The target is a BrnT family toxin from Desulfovibrionaceae, shown here as a sequence that may be just one domain of the protein: MRFAWDEDKNTSNFYKHGLWLEDAWAVFQGPMTIRVDDRRDYGETRYVALGCLENTIVFLAYALRDGAVRVISMRRANKAERKIYEAEAQV

The binder is a nanobody, a single antibody domain that grips its target mainly through three loops, CDR1 to CDR3. The starting design: QVQLQESGGGLVQAGGSLRLSCKASGILVSTNMMTWYRQAPGKERELVALIFPGGGTLTVDSVKGRFTISRDNVQNTVYLEMNNLKPEDTAVYYCNAFNFKANRDYWGQGTQVTVSS

Predicted complex (target, then binder):
């Protein structure tokens, strides 16, 4: 299993959200809520999760494929998502 | 030396249950992403369930509601509880450990699960 991201996506994620995808490894170290992302047919199974990066609750999209955790995007959670995280991801 | 040792496989009737264990040494199950894979004859190895270091879990749709991944950090062991087993669950089940910081993984030898109708 590898941990990876697309460098163009990493750059665009930072411009759009102020977060680097390369920092997502830290989110997997703490409590998370995880769901399959079936909103579209992506040609692969994708997941969405709420987790914590430092003191910030984040929304994380990723895929699991052929031995890799591939990070797709990461942004700060909105108010509704923070409430979900606080209710479901007990410490 | 890192070792992962699977156990708990065997022959079971359809509708039955098994619990697989993966005992780790040389690494901690609490600091690695622990994953169960399976491989049926003539098929590619597929992910079944995983548990992240932070405790979040994921199971694939084909076994959701029937299989549960868990771990015991004191025993340094990961489990796969398999209920309502079906013939299509027949496979060799493998334990995998992945460390995000080291970007490295380790594999067990596998344990055979055979579900008869």
């Amino acid at each position: 299993m590898r941990f990876a991201w697309d460098e163009d996506k990493n750059t665009s994620n930072f411009y759009k959200h102020g977060l680097w995808l390369e920092d997502a490894w830290a989110v997997f170290q703490g409590p998370m809520t995880i769901r399959v992302d079936d909103r579209r047919d992506y040609g692969e199974t994708r997941y969405v999760a709420l987790g914590c990066l430092e003191n910030t609750i984040v929304f994380l999209a990723y895929a699991l494929r052929d031995g890799a955790v591939r990070v797709i995007s990461m942004r700060r959670a909105n108010k509704a998502e923070r409430k979900i995280y606080e209710a479901e991801a007990q410490v | 030396q890192v070792q992962l040792q699977e156990s708990g496989g065997g022959l079971v009737q359809a509708g039955g249950s098994l619990r697989l264990s993966c005992k780790a040494s040389g690494i901690l199950v609490s600091t690695n992403m622990m994953t169960w894979y399976r491989q049926a004859p003539g098929k590619e190895r597929e992910l079944v369930a995983l548990i992240f270091p932070g405790g979040g879990t994921l199971t694939v749709d084909s076994v959701k509601g029937r299989f549960t991944i868990s771990r015991d950090n004191v025993q340094n062991t990961v489990y796969l509880e398999m209920n309502n087993l079906k013939p299509e669950d027949t496979a060799v089940y493998y334990c995998n450990a992945f460390n995000f910081k080291a970007n490295r993984d380790y594999w067990g030898q596998g344990t055979q699960v055979t579900v008869s109708s």

Residues are numbered sequentially along each chain. Structures and outcomes alike are computed by a structure prediction model; no assay has tested any of them.

The modelled site on the target combines strand residues (R2, F3, I34, Y47, Y62, L64, V69), one helix face (W25, F28, Q29) and loop residues (M1, G30, P31, M32). In the starting design, the binder's CDR1 contributes M33, which sits against target M1 and V69. CDR2 lays L50, F52, P53 and L58 over target L64, F28, I34, Y62, Q29 and Y47, while the backbone of G54 hydrogen-bonds to the backbone of F28. From CDR3, F98, F100 and K101 cover target M1, R2, F3, W25, F28 and V69, and the side chains of N103 and D105 hydrogen-bond to the backbone of F3 and M1.

Each design below makes one replacement in the template, meaning the best design so far. At first, that is the starting design.

## Design 1: F52M

The F52M variant, modelled in complex with the target, is seemingly a much weaker binder, so the template stays as it was. In the template, F52 in CDR2 rests against target F28, I34 and Y62. With M52 the model no longer settles on a placement it trusts. Methionine is also greasy, so the likely loss is the aromatic ring, which suits a pocket lined by F28 and Y62.

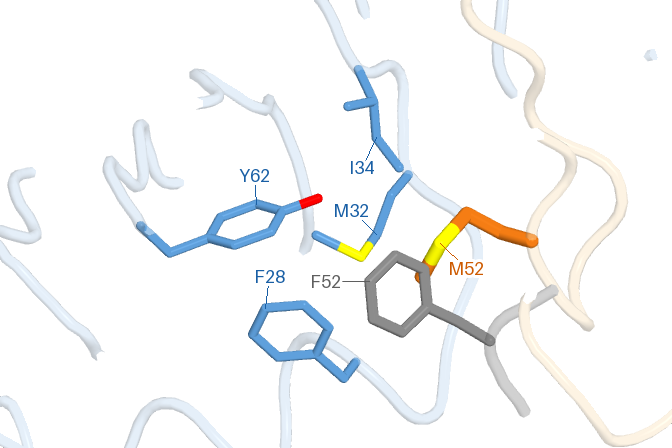
F52M in CDR2, with the old side chain in gray, the new one in orange and target residues F28, M32, I34 and Y62 in blue. Only one of the repeated predictions is pictured each time, with dashes for its possible hydrogen bonds; the text follows the consensus of the predictions, so the two can differ.

## Design 2: F100S

The thing to know about F100S is that it is predicted to weaken the interaction with the target by a large margin. The template is kept. F100 sits in CDR3 and touches four target residues: F3, W25, F28 and V69. The model finds no reliable arrangement for S100. Serine is small and polar, so it probably cannot fill the space a phenyl ring occupied among these greasy neighbors.

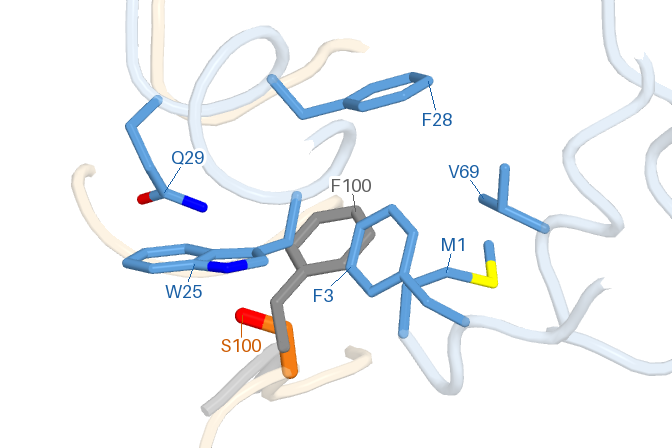
F100S in CDR3, near target residues F3, W25, F28 and V69.

## Design 3: P53V

Once P53V is made, the interaction with the target is undermined, according to the model, and the template does not change. P53, in CDR2, lies against target Q29. The valine version has no dependable predicted pose. Valine is greasy and similar in size, so neither property accounts for the drop; proline's rigid ring, which restrains the loop, may be what is missed.

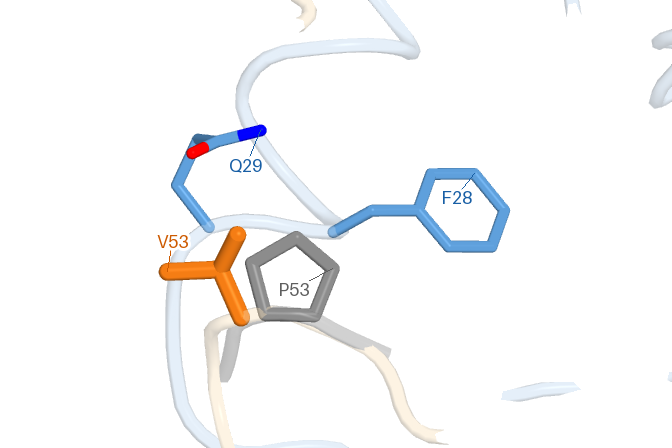
P53V in CDR2, beside target residues F28 and Q29.

## Design 4: G54S

The G54S variant, modelled in complex with the target, is seemingly a far weaker binder, and the template carries on without it. G54 is the CDR2 residue whose backbone bonds to the backbone of target F28. S54 leaves the model unsure how the two proteins meet. Glycine has no side chain, so even a small one may be too much this close to the target.

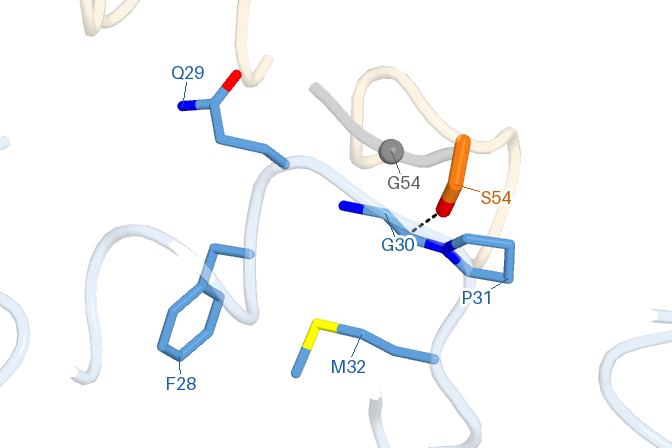
G54S in CDR2, facing target residues F28, Q29, G30, P31 and M32.

## Design 5: P53Y

The thing to know about P53Y is that it weakens the predicted interaction with the target severely. The template keeps its proline. That residue touches target Q29, and tyrosine brings a much larger aromatic side chain to the same spot. The model offers no trustworthy pose for it. Extra aromatic surface does not seem to make up for losing the compact, rigid proline.

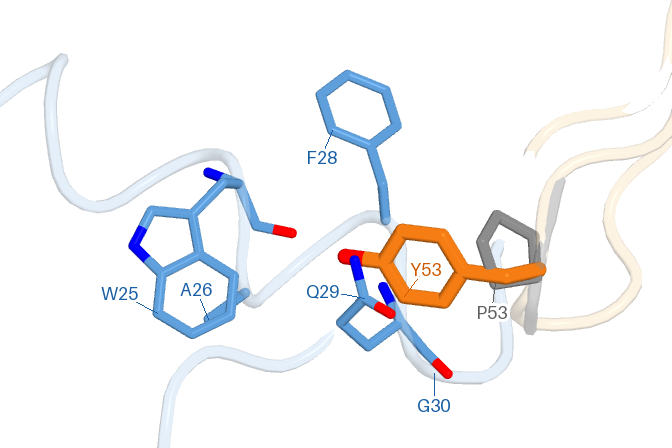
P53Y laid onto the earlier design's pose, near target residues W25, A26, F28, Q29 and G30.

## Design 6: P53R

Once P53R is made, the predicted interaction with the target is badly undermined, and the template remains in place. Here the CDR2 proline beside target Q29 gives way to a long, positively charged side chain. Q29 is polar, so a partner for arginine is conceivable, yet the model cannot place the complex with confidence. Arginine is both bulkier and more flexible than proline, which probably counts against it.

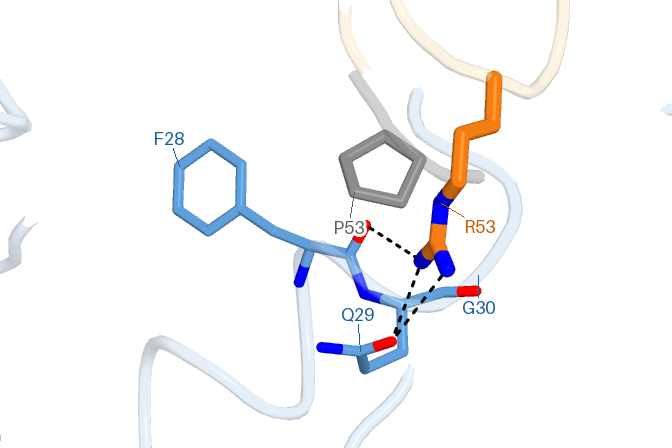
P53R in CDR2, beside target residues F28, Q29 and G30.

## Design 7: G54H

The G54H variant, modelled in complex with the target, is seemingly a much weaker binder, so the template is unchanged. The glycine's contribution is a bond between its backbone and that of target F28. Histidine keeps a backbone but adds a ring, and the predicted complex loses its definition. The likeliest reason is bulk where the template has none.

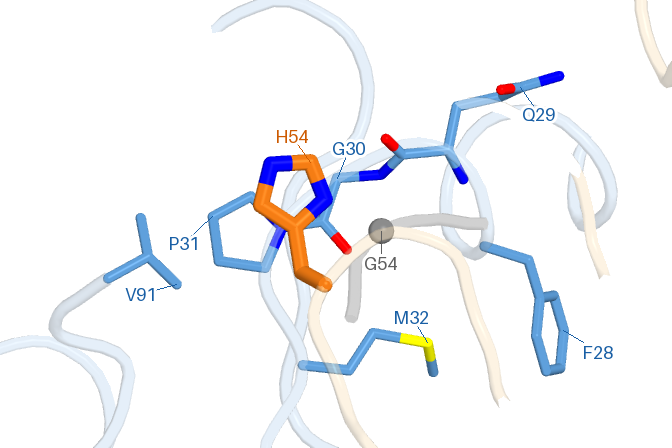
G54H in CDR2, with target residues F28, Q29, G30, P31, M32 and V91.

## Design 8: L50A

The thing to know about L50A is that it is expected to weaken the interaction with the target, a plain loss. The template holds on to its leucine. L50 belongs to CDR2 and lies against target L64, one greasy side chain on another. With A50, the model has no firm view of the interface. Alanine is still nonpolar but much smaller, so it probably leaves L64 poorly covered.

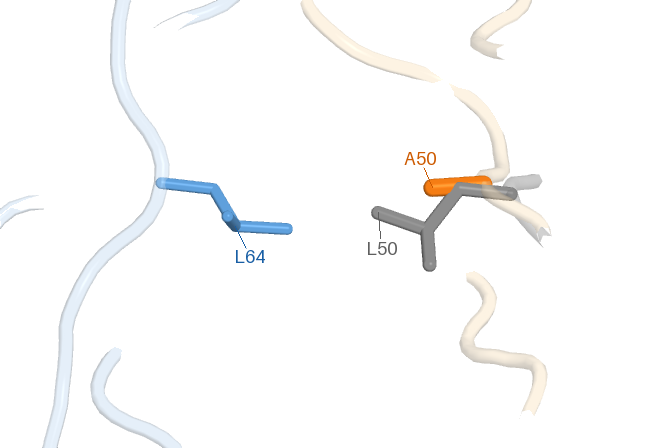
L50A in CDR2, opposite target residue L64.

## Design 9: G54R

Once G54R is made, the interaction with the target is strongly undermined in the model's view, and the design is set aside. Arginine replaces the CDR2 glycine that pairs, backbone to backbone, with target F28. No convincing pose comes back. A long, charged side chain is a drastic change from a bare hydrogen, and the tight approach to the target probably cannot absorb it.

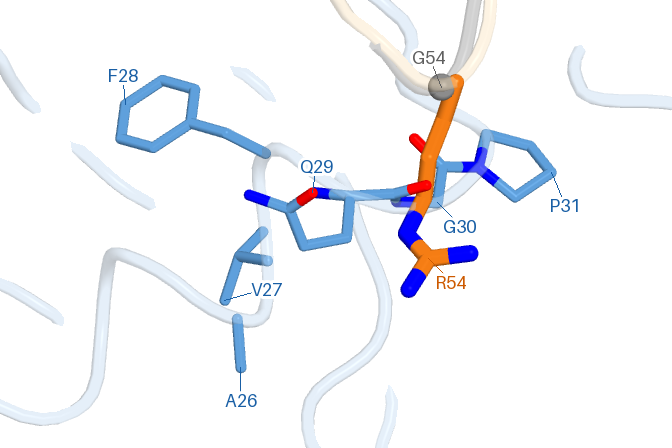
G54R laid onto the earlier design's pose, near target residues A26, V27, F28, Q29, G30 and P31.

## Design 10: F100N

The F100N variant, modelled in complex with the target, is seemingly a far weaker binder, and the template retains F100. In the template this CDR3 ring touches target F3, W25, F28 and V69. N100 yields no pose worth relying on. Asparagine's polar amide is a poor match for such greasy surroundings, and it is also smaller than the ring it replaces.

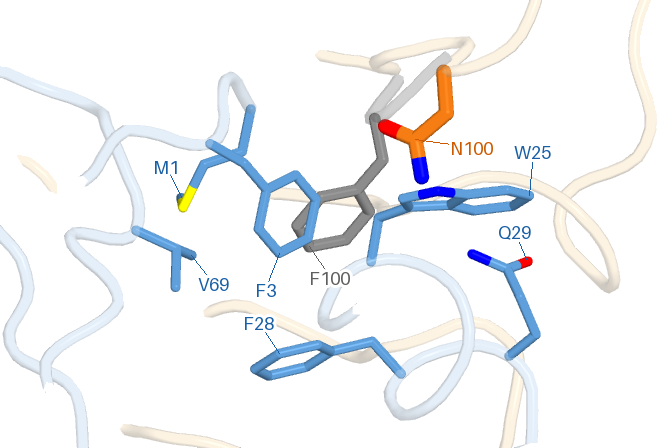
F100N in CDR3, among target residues F3, W25, F28 and V69.

## Design 11: F100V

The thing to know about F100V is that it weakens the predicted interaction with the target, though the loss is plain rather than large. The template is not updated. Valine stays greasy where F100 meets target F3, W25, F28 and V69, but the model still cannot commit to a pose. Being smaller and lacking a ring, valine probably covers too little of this four-residue patch.

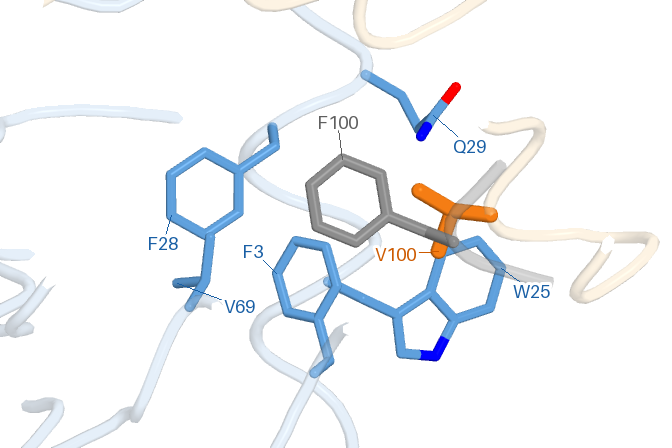
F100V in CDR3, near target residues F3, W25, F28, Q29 and V69.

## Design 12: G54P

Once G54P is made, the predicted interaction with the target is heavily undermined, and the template goes forward as before. Proline takes the place of the CDR2 glycine whose backbone bonds to that of target F28. The model gives no secure placement. Glycine is the most flexible residue and proline the most rigid, so the loop may no longer adopt the shape this contact needs.

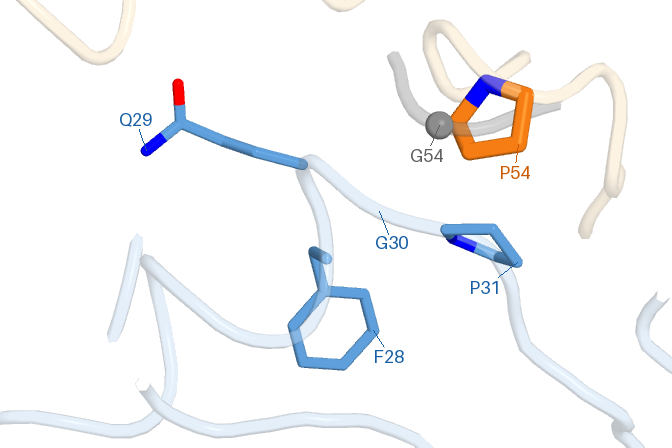
G54P in CDR2, facing target residues F28, Q29, G30 and P31.

## Design 13: G54A

The G54A variant, modelled in complex with the target, is seemingly a much weaker binder, so glycine stays in the template. This is the smallest replacement possible here, adding a single methyl group beside the backbone bond to target F28. Even so, the model loses its grip on the complex. That fits the idea that this position has little room for any side chain.

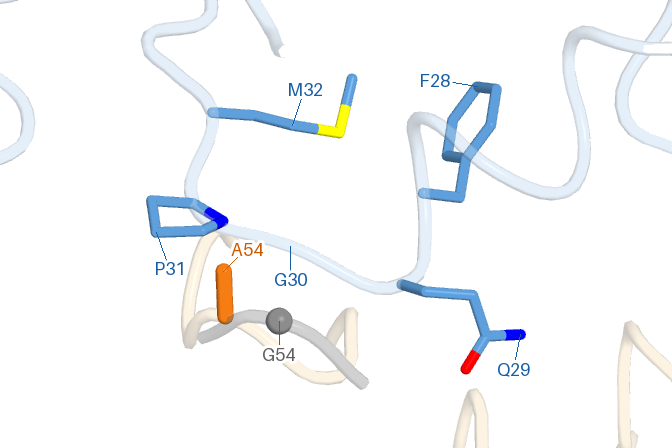
G54A in CDR2, with target residues F28, Q29, G30, P31 and M32.

## Design 14: N103V

The thing to know about N103V is that it is predicted to weaken the interaction with the target greatly. The template is retained. N103, in CDR3, uses its side chain to hydrogen-bond to the backbone of target F3. The model has no settled pose for V103. Valine is close to asparagine in size, but its side chain cannot hydrogen-bond, which probably explains much of the loss.

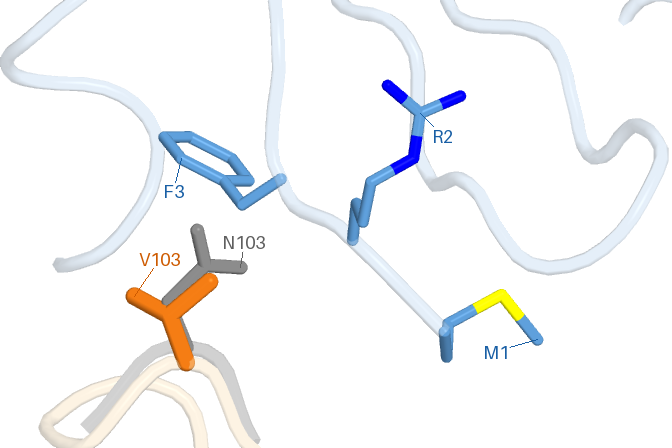
N103V laid onto the earlier design's pose, beside target residues M1, R2 and F3.

## Design 15: F98P

Once F98P is made, the interaction with the target is, by prediction, severely undermined, and the template is left alone. F98 is a CDR3 residue lying across target M1, R2 and F3. With P98, the modelled complex is too uncertain to read. Proline is smaller than phenylalanine and stiffens the backbone, so it probably reaches less of the target's first strand.

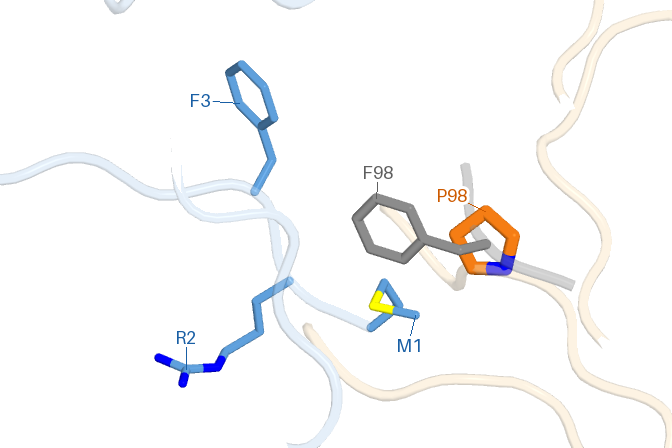
F98P laid onto the earlier design's pose, near target residues M1, R2 and F3.

## Design 16: F98Y

The F98Y variant, modelled in complex with the target, is seemingly no different as a binder, and with nothing gained the template stays. Y98 still covers target M1 and R2 but no longer F3. Elsewhere in CDR3, F100 loses its contact with V69, K101 its contact with W25, and N103 its hydrogen bond to the backbone of F3. The contacts alone would suggest a decline, so they do not explain this even result.

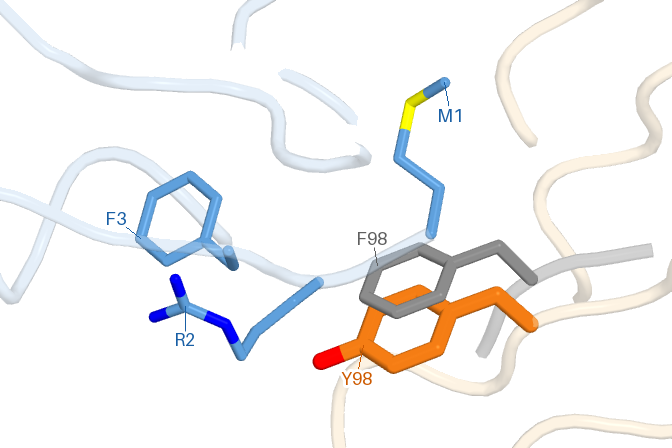
F98Y in CDR3, beside target residues M1, R2 and F3.

## Design 17: F98M

The thing to know about F98M is that it strengthens the predicted interaction with the target, and by a large margin. This design becomes the template. M98 touches the same three target residues as F98 did: M1, R2 and F3. Methionine is greasy like phenylalanine but more flexible, which may let it fit this uneven patch better. The contact list itself shows no gain, so the reason remains open.

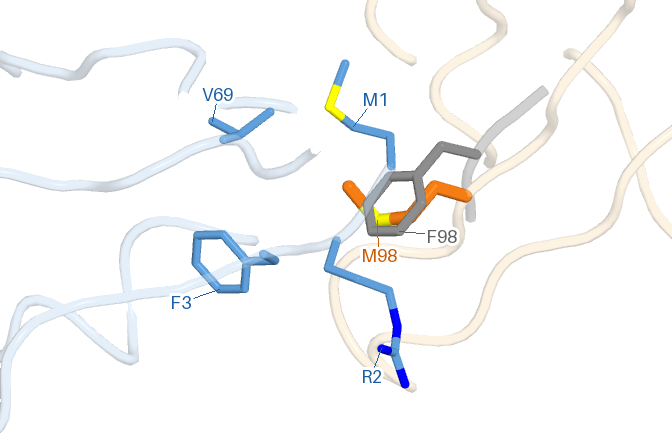
F98M in CDR3, with target residues M1, R2, F3 and V69.

## Design 18: G56N

Once G56N is made on top of F98M, the interaction with the target is strengthened further, according to the model, and the template now carries both replacements. G56, in CDR2, only grazed target I34. The side chain of N56 hydrogen-bonds to the backbone of target M32 and also rests against M32 and I34. A polar side chain within reach of exposed backbone is a plausible source of the gain.

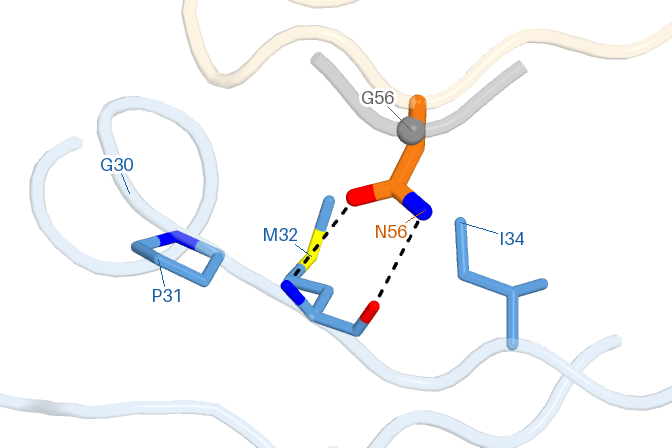
G56N in CDR2, near target residues G30, P31, M32 and I34.

## Design 19: N103R

The N103R variant, modelled in complex with the target, is seemingly a far weaker binder, so the template keeps N103. In the current template, that CDR3 residue bonds through its backbone to R2 and through its side chain to the backbone of F3, which it also touches. The model finds no credible pose for R103. Arginine can hydrogen-bond, but it is much longer and carries a positive charge close to the target's own R2, a likely handicap.

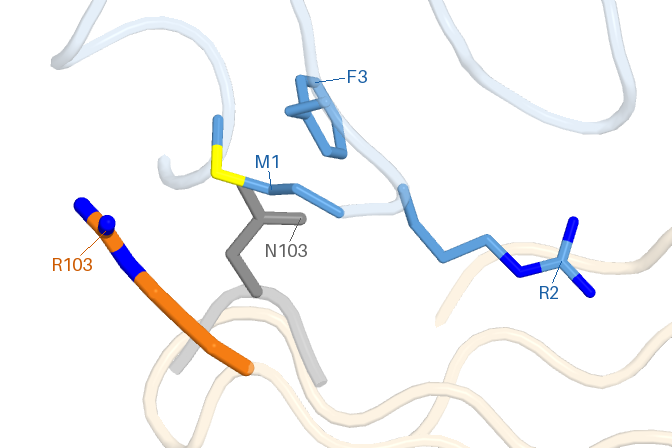
N103R in CDR3, beside target residues M1, R2 and F3.

## The best design

The best design is the starting nanobody with F98M/G56N, predicted to bind far better than the start. Its sequence: QVQLQESGGGLVQAGGSLRLSCKASGILVSTNMMTWYRQAPGKERELVALIFPGGNTLTVDSVKGRFTISRDNVQNTVYLEMNNLKPEDTAVYYCNAMNFKANRDYWGQGTQVTVSS

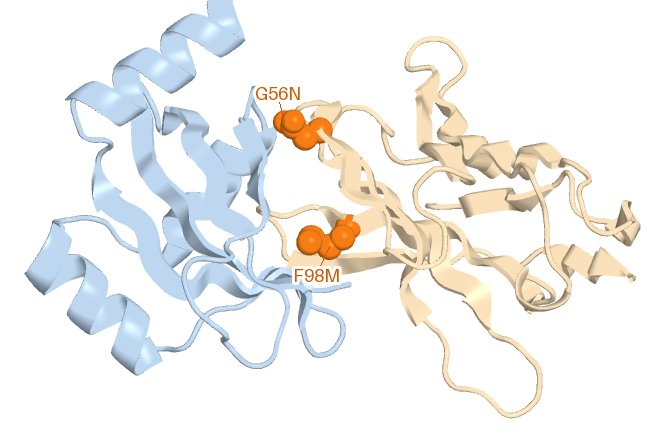
The whole final complex, with the target in pale blue, the binder in pale orange and the changed side chains, M98 and N56, as orange spheres.

## What this target wants from a binder

The predictions favor a greasy core with a few precise polar contacts around it. At 100, the binder needs a large aromatic side chain against target F3, W25, F28 and V69: valine costs less than serine or asparagine, but all three lose. Position 52 appears to want an aromatic ring too, although only methionine was tried there. Position 50 favors leucine over the smaller alanine against L64.

Position 98 is more forgiving. Over target M1, R2 and F3, methionine is predicted to be best, phenylalanine and tyrosine come out about level, and proline is to be avoided.

The tip of CDR2 calls for restraint. Position 54 favors glycine, since alanine, serine, histidine, arginine and proline all fare far worse beside F28. Position 53 favors proline, with valine, tyrosine and arginine all losing. Position 56, by contrast, has room for a side chain, and asparagine there gains a hydrogen bond to the backbone of M32.

At 103, asparagine looks hard to replace: valine cannot make its side-chain hydrogen bond, and arginine is long and charged. M33, L58, K101 and D105 also touch the target, but no replacement tested them, so their importance remains an open question.